# A nanobody against a helix-turn-helix protein: what each mutation does at the interface

One aspartate, exposed on a helix, is the distinctive feature of this binding site: an acid set among mostly greasy neighbours. It belongs to a helix-turn-helix domain-containing protein from Acetobacteraceae, a member of a family best known for binding DNA. The binder is a nanobody, whose three variable loops (CDR1, CDR2 and CDR3) and part of whose framework face the target. All structures and outcomes here are computed, not measured: they come from a model's own appraisal of each interface, and whether any of these designs really binds is unknown.

Target sequence: MMLIPTPADIECAAARQGQSIGDVCKRAGVARSTFQRWKSGETSPTISVLTKLVKALGENNETPDPNSEAA

Starting nanobody: EVQLVESGGGLVQPGGSLRLSCAASGYTSSILATGWYRQAPGKGREFVAAIYLAGSTDYADSVKGRFTISRDNSKNTVYLQMNSLRAEDTAVYYCAALSILLVDGLYWGQGTQVTVSS

Computed backbone of the complex, before any changes:
């Protein structure tokens, strides 16, 4: 049912913000090794880990939105 | 906020083709993935296809080989090419977006009707 991003998607979003994946992981409270094991295919992430990473990306969204309804 | 507007639905014969479009507006840089879901009368909403920020795609088994999702980033638009349509593909098709702005949900479009009938 729900769309599930991949490690590459998280890295891409972080790059758009000018943030390293390490910065995003730290802000999310997710160990960098946890992310790396997911990226390598050794593990699958829990929903909690995914939610924390997406929330961290949203909390650090400083890119101006040229088509924002607030602007 | 992210707004999604679907188009391209209609009436088509079995074996025919149709291309759906999902135009995104608003804070489109927040989008991690865009996908299509469908809901036939009296049934739950089911996953059809998705395209992710990094470029990977995913398809429901029932549409693999017949449907193709693609993206034109210059237009903030995602397409669903539907070939070899069957009666069981009849449904309202919804565009959905996963966004960093909405942690535990999706943004949804209004839906577009696809009817496959002889």
């Amino acid at each position: 049912m729900m769309l599930i991003p991949t490690p590459a998607d998280i890295e891409c979003a972080a790059a758009r913000q000018g943030q390293s994946i390490g910065d995003v992981c730290k802000r999310a409270g997710v160990a960098r090794s946890t992310f790396q094991r997911w990226k390598s295919g050794e593990t699958s992430p829990t929903i909690s880990v995914l939610t924390k990473l997406v929330k961290a990306l949203g909390e650090n969204n400083e890119t101006p939105d040229p088509n924002s309804e607030a602007a | 906020e992210v707004q999604l507007v679907e188009s391209g639905g209609g009436l088509v014969q079995p074996g025919g083709s149709l291309r759906l479009s999902c135009a995104a507006s608003g804070y489109t840089s927040s989008i991690l993935a865009t996908g299509w879901y469908r809901q036939a009368p009296g049934k739950g909403r089911e996953f059809v296809a998705a395209i992710y920020l990094a470029g990977s795609t995913d398809y429901a088994d029932s549409v693999k080989g017949r449907f193709t999702i693609s993206r034109d980033n210059s237009k903030n638009t995602v397409y669903l090419q539907m070939n070899s349509l069957r009666a069981e593909d009849t449904a309202v098709y919804y565009c959905a977006a996963l966004s960093i702005l909405l942690v535990d949900g999706l943004y949804w479009g209004q839906g577009t009707q696809v009817t496959v009938s002889s």

Residues are numbered sequentially along each chain, not by an antibody scheme. The aspartate is the target's D9. Around it lie A8, C12, A13 and R16 on helices, the N-terminal stretch M1 to P5, and a second helical patch formed by T51, V54, K55, L57 and G58. In the starting model, the binder's CDR2 covers D9 and its neighbours, CDR3 reaches both the N-terminal stretch and the second patch, and L32 in CDR1 touches V54. Each step below is compared with the parent sequence, the best design so far.

## 1. G35A and Y52L

This step combines G35A in CDR1 with Y52L in CDR2, and predicted binding is greatly reduced. In the parent sequence, G35 only grazes the target's L3, while Y52 lies against I4, P5 and D9 and its side chain hydrogen-bonds to the backbone of I4. The double mutant has no dependable modelled placement, so its new contacts cannot be read. Leucine cannot supply tyrosine's polar group or aromatic ring, which may contribute, but the pair does not separate the two mutations. The parent sequence stays.

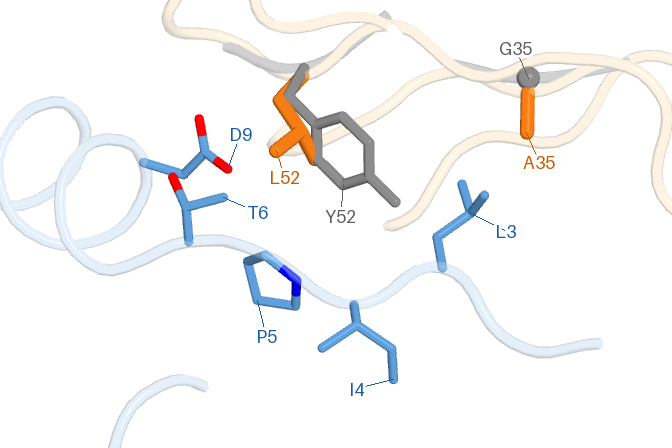
Close-up of Y52L and G35A laid onto the earlier design's pose, with the old side chains gray, the new ones orange and target residues including L3, I4, P5 and D9 blue. Only one of the repeated predictions is pictured each time, with dashes for its possible hydrogen bonds; only those that persist from model to model count as bonds in the text.

## 2. V103D

V103D, in CDR3, is predicted to be damaging. V103 rests against the target's T51 and K55; D103 keeps only a marginal contact with T51. An acid near a lysine might look attractive, yet no contact with K55 appears in the model. The likely cost is the exchange of a greasy side chain for a charged one that makes little use of the surface. The parent sequence is retained.

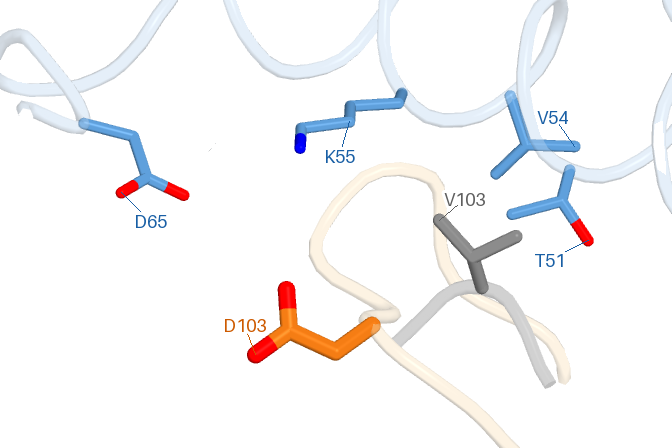
Close-up of V103D with the target's T51, V54, K55 and D65.

## 3. L98I

L98I, also in CDR3, reduces predicted binding. L98 touches the target's L3 and P5, whereas I98 reaches only L3. Elsewhere, the binder's L106 loses its contact with L3, while L53 gains one with D9. Leucine and isoleucine are equally greasy and similar in size, so the difference probably lies in shape: the branch sits closer to the backbone in isoleucine. The mutation is not carried forward.

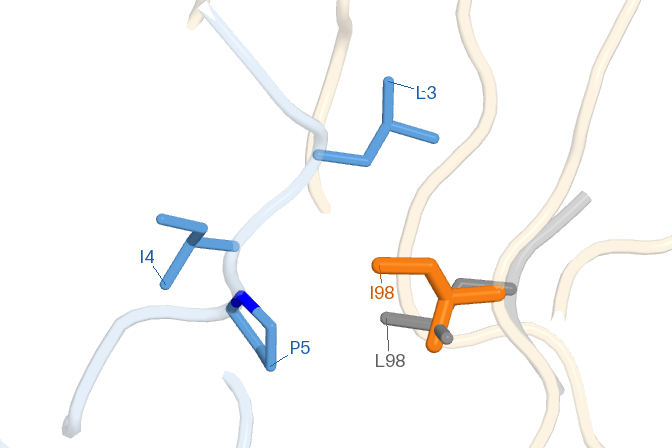
Close-up of L98I with the target's L3, I4 and P5.

## 4. G26Q

For G26Q, at the edge of CDR1, predicted binding is improved. The contacts do not explain why: G26 has only a slight brush with the target's N67, and Q26 has no steady contact with the target at all. The gain is therefore best recorded without a mechanism. Q26 enters the parent sequence.

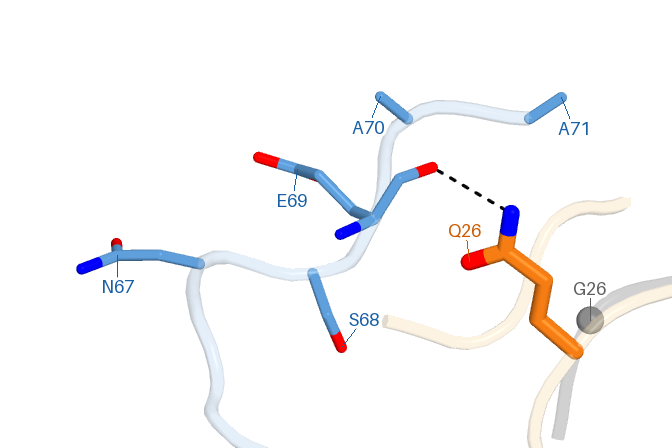
Close-up of G26Q with the target's N67, S68, E69, A70 and A71.

## 5. A50M and V103T

A50M in CDR2 is tried together with V103T in CDR3, and predicted affinity decreases sharply. A50 sits lightly beside the target's L3, and V103 now contacts T51, V54 and K55. The model finds no trustworthy arrangement for the double mutant, so neither new side chain can be assigned contacts. Methionine is much bulkier than alanine and may crowd the space near L3, but this pair cannot show which mutation does the harm. Both are dropped.

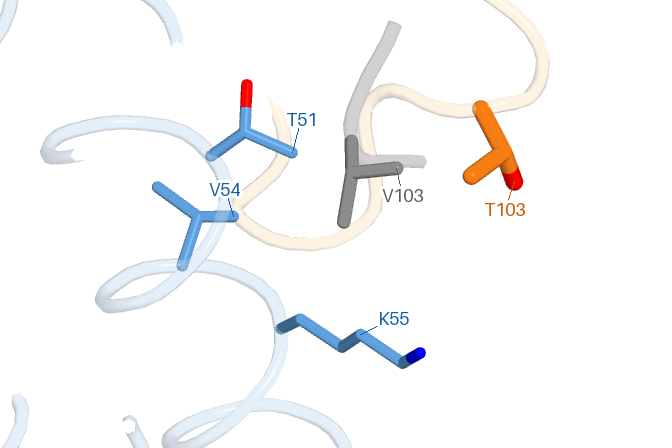
Close-up of V103T laid onto the earlier design's pose, with the target's T51, V54 and K55.

## 6. L98R and S99T

L98R and S99T, neighbours in CDR3, are together predicted to be advantageous. L98 lies against the target's L3 and P5. R98 keeps L3, gives up P5, and its side chain hydrogen-bonds to the backbone of M2. Residue 99 makes only a faint contact with V54 before and after. The binder's L106 and W108 also gain contact with M2, although Y52 loses its hydrogen bond to the backbone of I4. The new polar contact at M2 plausibly helps, but the two mutations are not separated here. Both join the parent sequence.

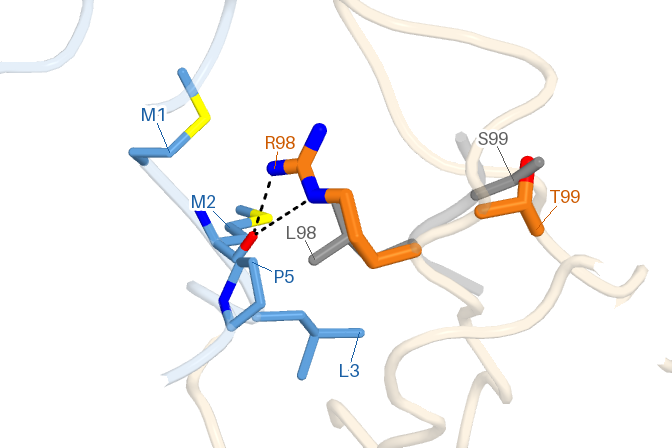
Close-up of L98R and S99T with the target's M1, M2, L3 and P5.

## 7. A54T

A54T, in CDR2, is predicted to be damaging. On paper the local contacts improve: T54 still touches the target's A8 and D9, keeps its backbone hydrogen bond to D9, and adds a side-chain hydrogen bond to the same residue. The losses are elsewhere, where Y27 leaves P64 and L32 leaves V54. The larger side chain may disturb the fit enough to outweigh its extra bond. The parent sequence keeps A54.

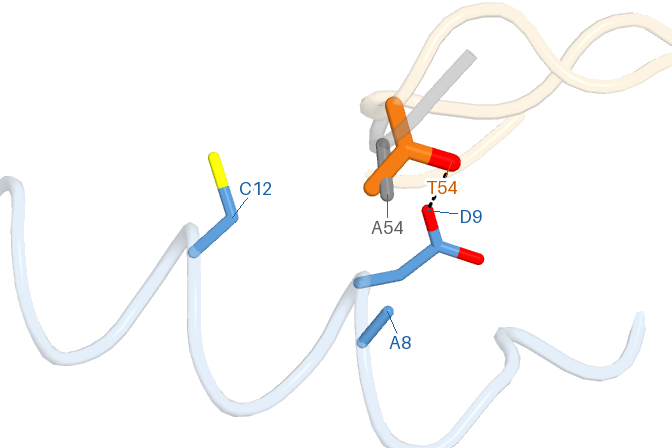
Close-up of A54T with the target's A8, D9 and C12.

## 8. T99L and L101H

With T99L and L101H introduced together in CDR3, predicted binding is reduced. Neither position does much directly: residue 99 stays at the fringe of the target's V54, and H101 gains only a glancing contact with G58 where L101 had none. Further away, the binder's A33 picks up contact with L3, but L53 loses its backbone hydrogen bond to D9. That loss may matter, though the contacts give no firm reason and do not divide the effect between the mutations. Neither is kept.

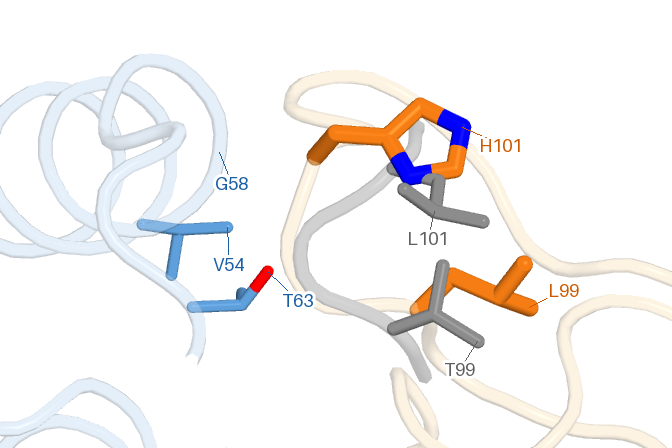
Close-up of L101H and T99L with the target's V54, G58 and T63.

## 9. V103I

V103I leaves predicted binding essentially unchanged. I103 still lies against the target's T51 and K55 but no longer contacts V54. L53 also loses its backbone hydrogen bond to D9, and I100 its contact with N61. One greasy side chain replaces another, which may be why the change is tolerated despite these losses. With no gain to justify it, the mutation is not adopted.

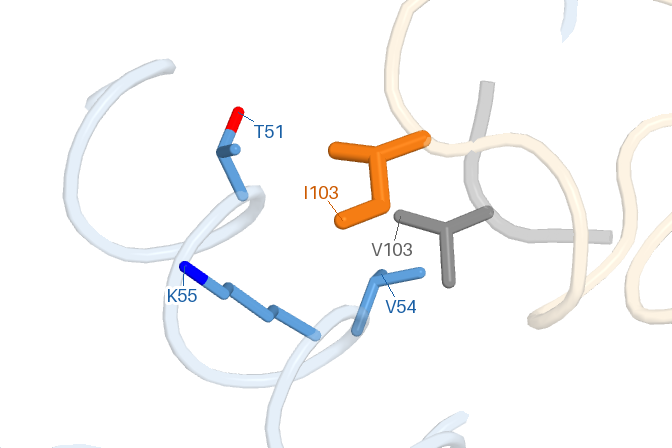
Close-up of V103I with the target's T51, V54 and K55.

## 10. A50I

A50I, a single mutation in CDR2, brings a large drop in predicted affinity. A50 makes only a light contact with the target's L3, and the isoleucine variant has no reliable modelled pose. Its side chain is considerably larger than alanine's, so crowding is a reasonable inference, though not something the model displays. A50 remains.

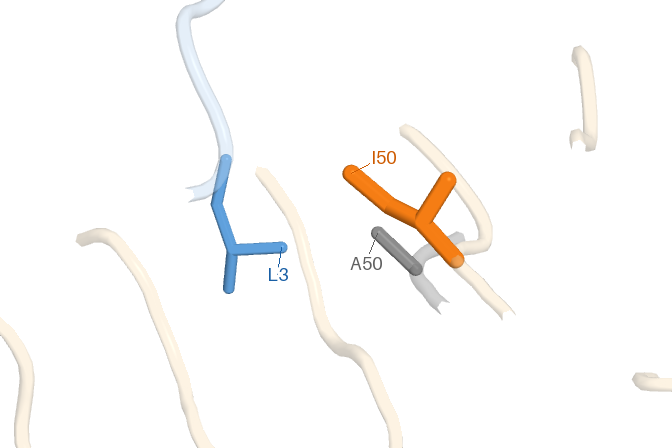
Close-up of A50I with the target's L3.

## 11. L53R

L53R, in CDR2, is predicted to be tolerated, with binding about level with the parent sequence. Both L53 and R53 lie against the target's D9, C12 and A13, and both make a backbone hydrogen bond to D9. Arginine's long carbon chain can probably stand in for leucine's greasy surface. Its positive charge near D9 brings no predicted gain, and L53 is kept.

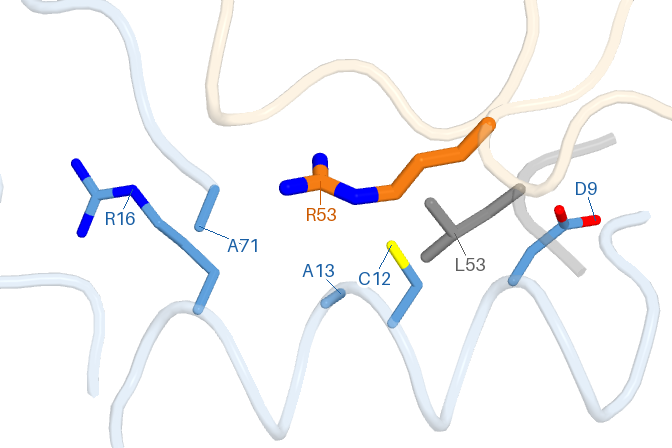
Close-up of L53R with target residues including D9, C12, A13 and R16.

## 12. R98A

R98A tests the CDR3 arginine on its own, with T99 left in place, and predicted binding is reduced. A98 still touches the target's L3 but cannot make the side-chain hydrogen bond to the backbone of M2. Y37 and W108 also lose contact with M2, and Y27 with P64. This supports a useful role for R98, whose length and polarity alanine lacks. The arginine stays.

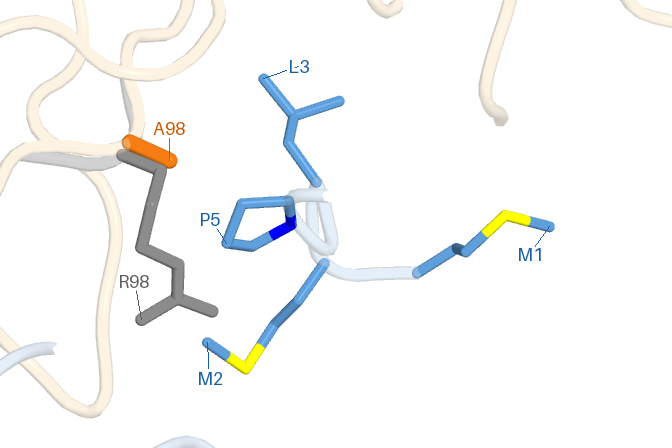
Close-up of R98A with the target's M1, M2, L3 and P5.

## 13. R98G

R98G, at the same position, is predicted to be strongly damaging. G98 merely skims the target's L3, the bond to M2 is gone, and the whole pose shifts. The binder's A33, Y37 and L53 gain contacts with L3, M1 and R16 respectively, while Y37 loses M2, I100 loses N61 and V103 loses K55. With no side chain, glycine leaves nothing to anchor this spot, a likely part of the cost. The parent sequence is unchanged.

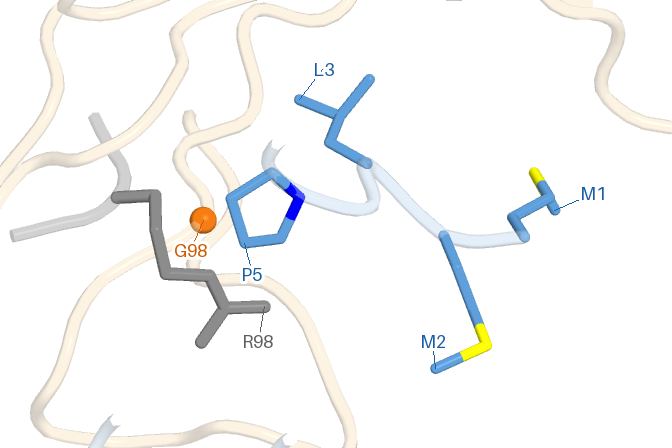
Close-up of R98G with the target's M1, M2, L3 and P5.

## 14. L32D and T34L

L32D and T34L, both in CDR1, together cause a severe loss of predicted binding. L32 rests against the target's V54, and T34 has a slight contact with L3. No credible pose emerges for the pair. Placing a charged aspartate against greasy V54 is an unfavourable exchange and may contribute, but the effect of T34L is not isolated. Both mutations are discarded.

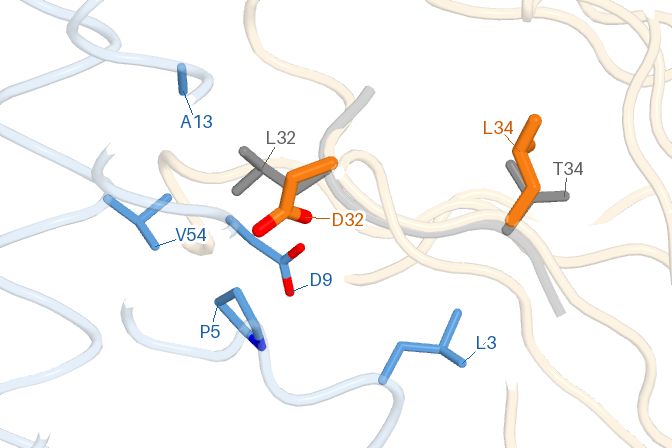
Close-up of L32D and T34L laid onto the earlier design's pose, with the target's L3, P5, D9, A13 and V54.

## 15. L53H

L53H returns to CDR2, and predicted affinity decreases. H53 retains every listed contact of L53: the target's D9, C12 and A13, plus the backbone hydrogen bond to D9. The contacts therefore do not account for the result. Histidine is more polar than leucine, which may suit the C12 and A13 surface less well. L53 remains in the parent sequence.

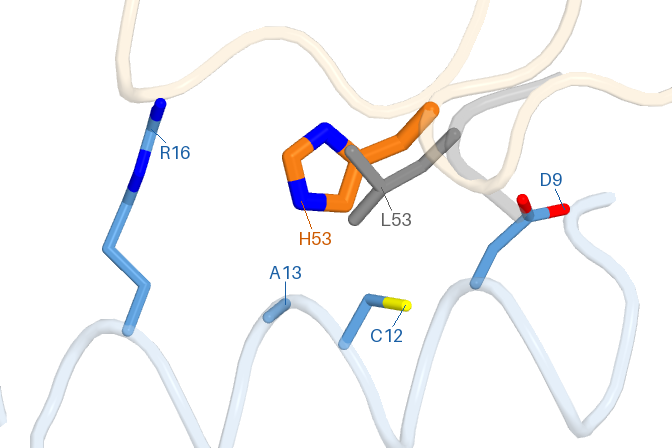
Close-up of L53H with the target's D9, C12, A13 and R16.

## 16. Y52I

Y52I, a single mutation in CDR2, is predicted to be highly damaging. Y52 now lies against the target's L3, P5 and D9, without its earlier hydrogen bond to I4. The isoleucine variant has no dependable pose. Isoleucine is greasy but smaller and not aromatic, so the broad tyrosine ring is probably what this position needs. Y52 stays.

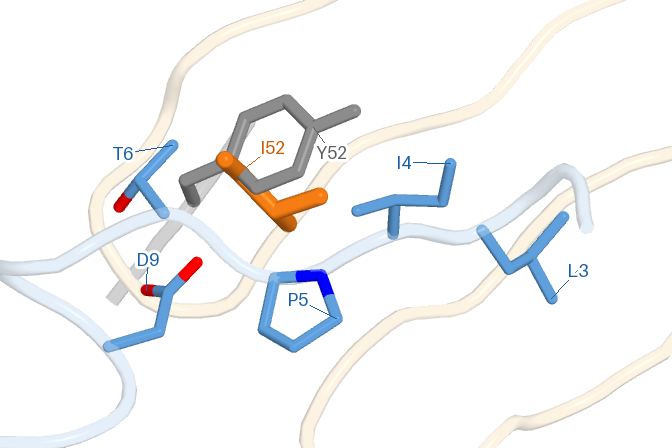
Close-up of Y52I with target residues including L3, I4, P5 and D9.

## 17. I100P

I100P, in CDR3, improves predicted binding. I100 touches the target's L57, G58 and N61, while P100 keeps only L57. The binder's L32 gains contact with L57, but Y27 loses P64 and L53 loses its backbone hydrogen bond to D9. The contacts on balance do not explain the gain; proline's ring restricts the backbone, which may help the loop hold its shape. P100 is carried forward.

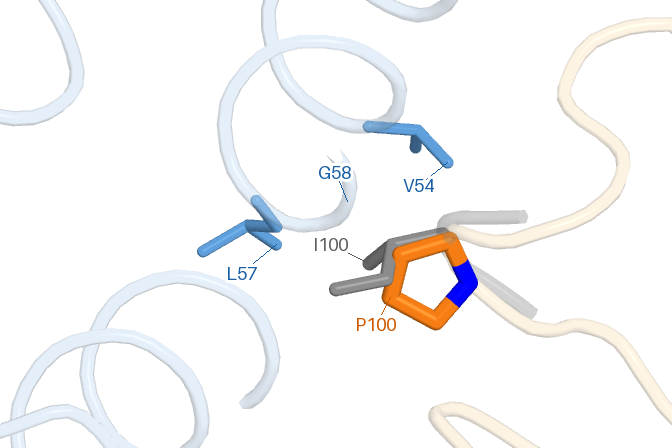
Close-up of I100P, the old binder laid onto the new pose, with the target's V54, L57 and G58.

## The final design

The design from step 17 is the overall best, with a large predicted improvement over the starting nanobody. It carries G26Q, L98R, S99T and I100P, and its modelled interface is confident.

Final nanobody: EVQLVESGGGLVQPGGSLRLSCAASQYTSSILATGWYRQAPGKGREFVAAIYLAGSTDYADSVKGRFTISRDNSKNTVYLQMNSLRAEDTAVYYCAARTPLLVDGLYWGQGTQVTVSS

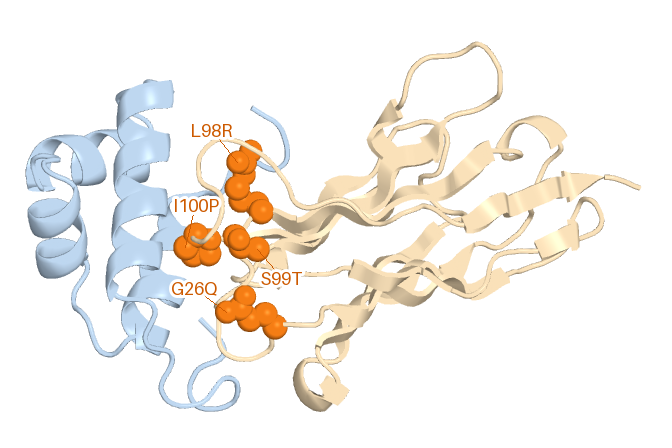
The whole final complex, with the target pale blue, the binder pale orange and the side chains that differ from the start shown as orange spheres.

## What this target wants from a binder

The predictions favor a broad aromatic side chain at position 52, set against the target's L3, P5 and D9: isoleucine alone is strongly damaging there, and leucine fares as badly alongside G35A. Next to it, position 50 should stay small, since isoleucine alone is costly and methionine fails in a pair. Position 54 also favors alanine over threonine, even though threonine adds a bond to D9.

At position 98, the predictions favor a long, polar side chain that can reach the backbone of M2. Alanine and glycine both weaken the arginine design; leucine serves in the starting design, and isoleucine is worse than leucine. The benefit of arginine over leucine was seen only together with S99T.

Position 103 calls for a greasy side chain against T51, V54 and K55: valine and isoleucine are about equal, aspartate is worse, and threonine is unresolved because it came with A50M. Position 53 accepts leucine or arginine over C12 and A13, but not histidine. Position 32 is best left greasy beside V54 and L57, although the evidence against aspartate comes from a pair. Proline is favored at position 100, and glutamine at position 26, without a clear explanation from contacts.

The broader caution is to avoid bulk beside L3, charge without a partner near V54, and the assumption that one more hydrogen bond must improve the predicted fit.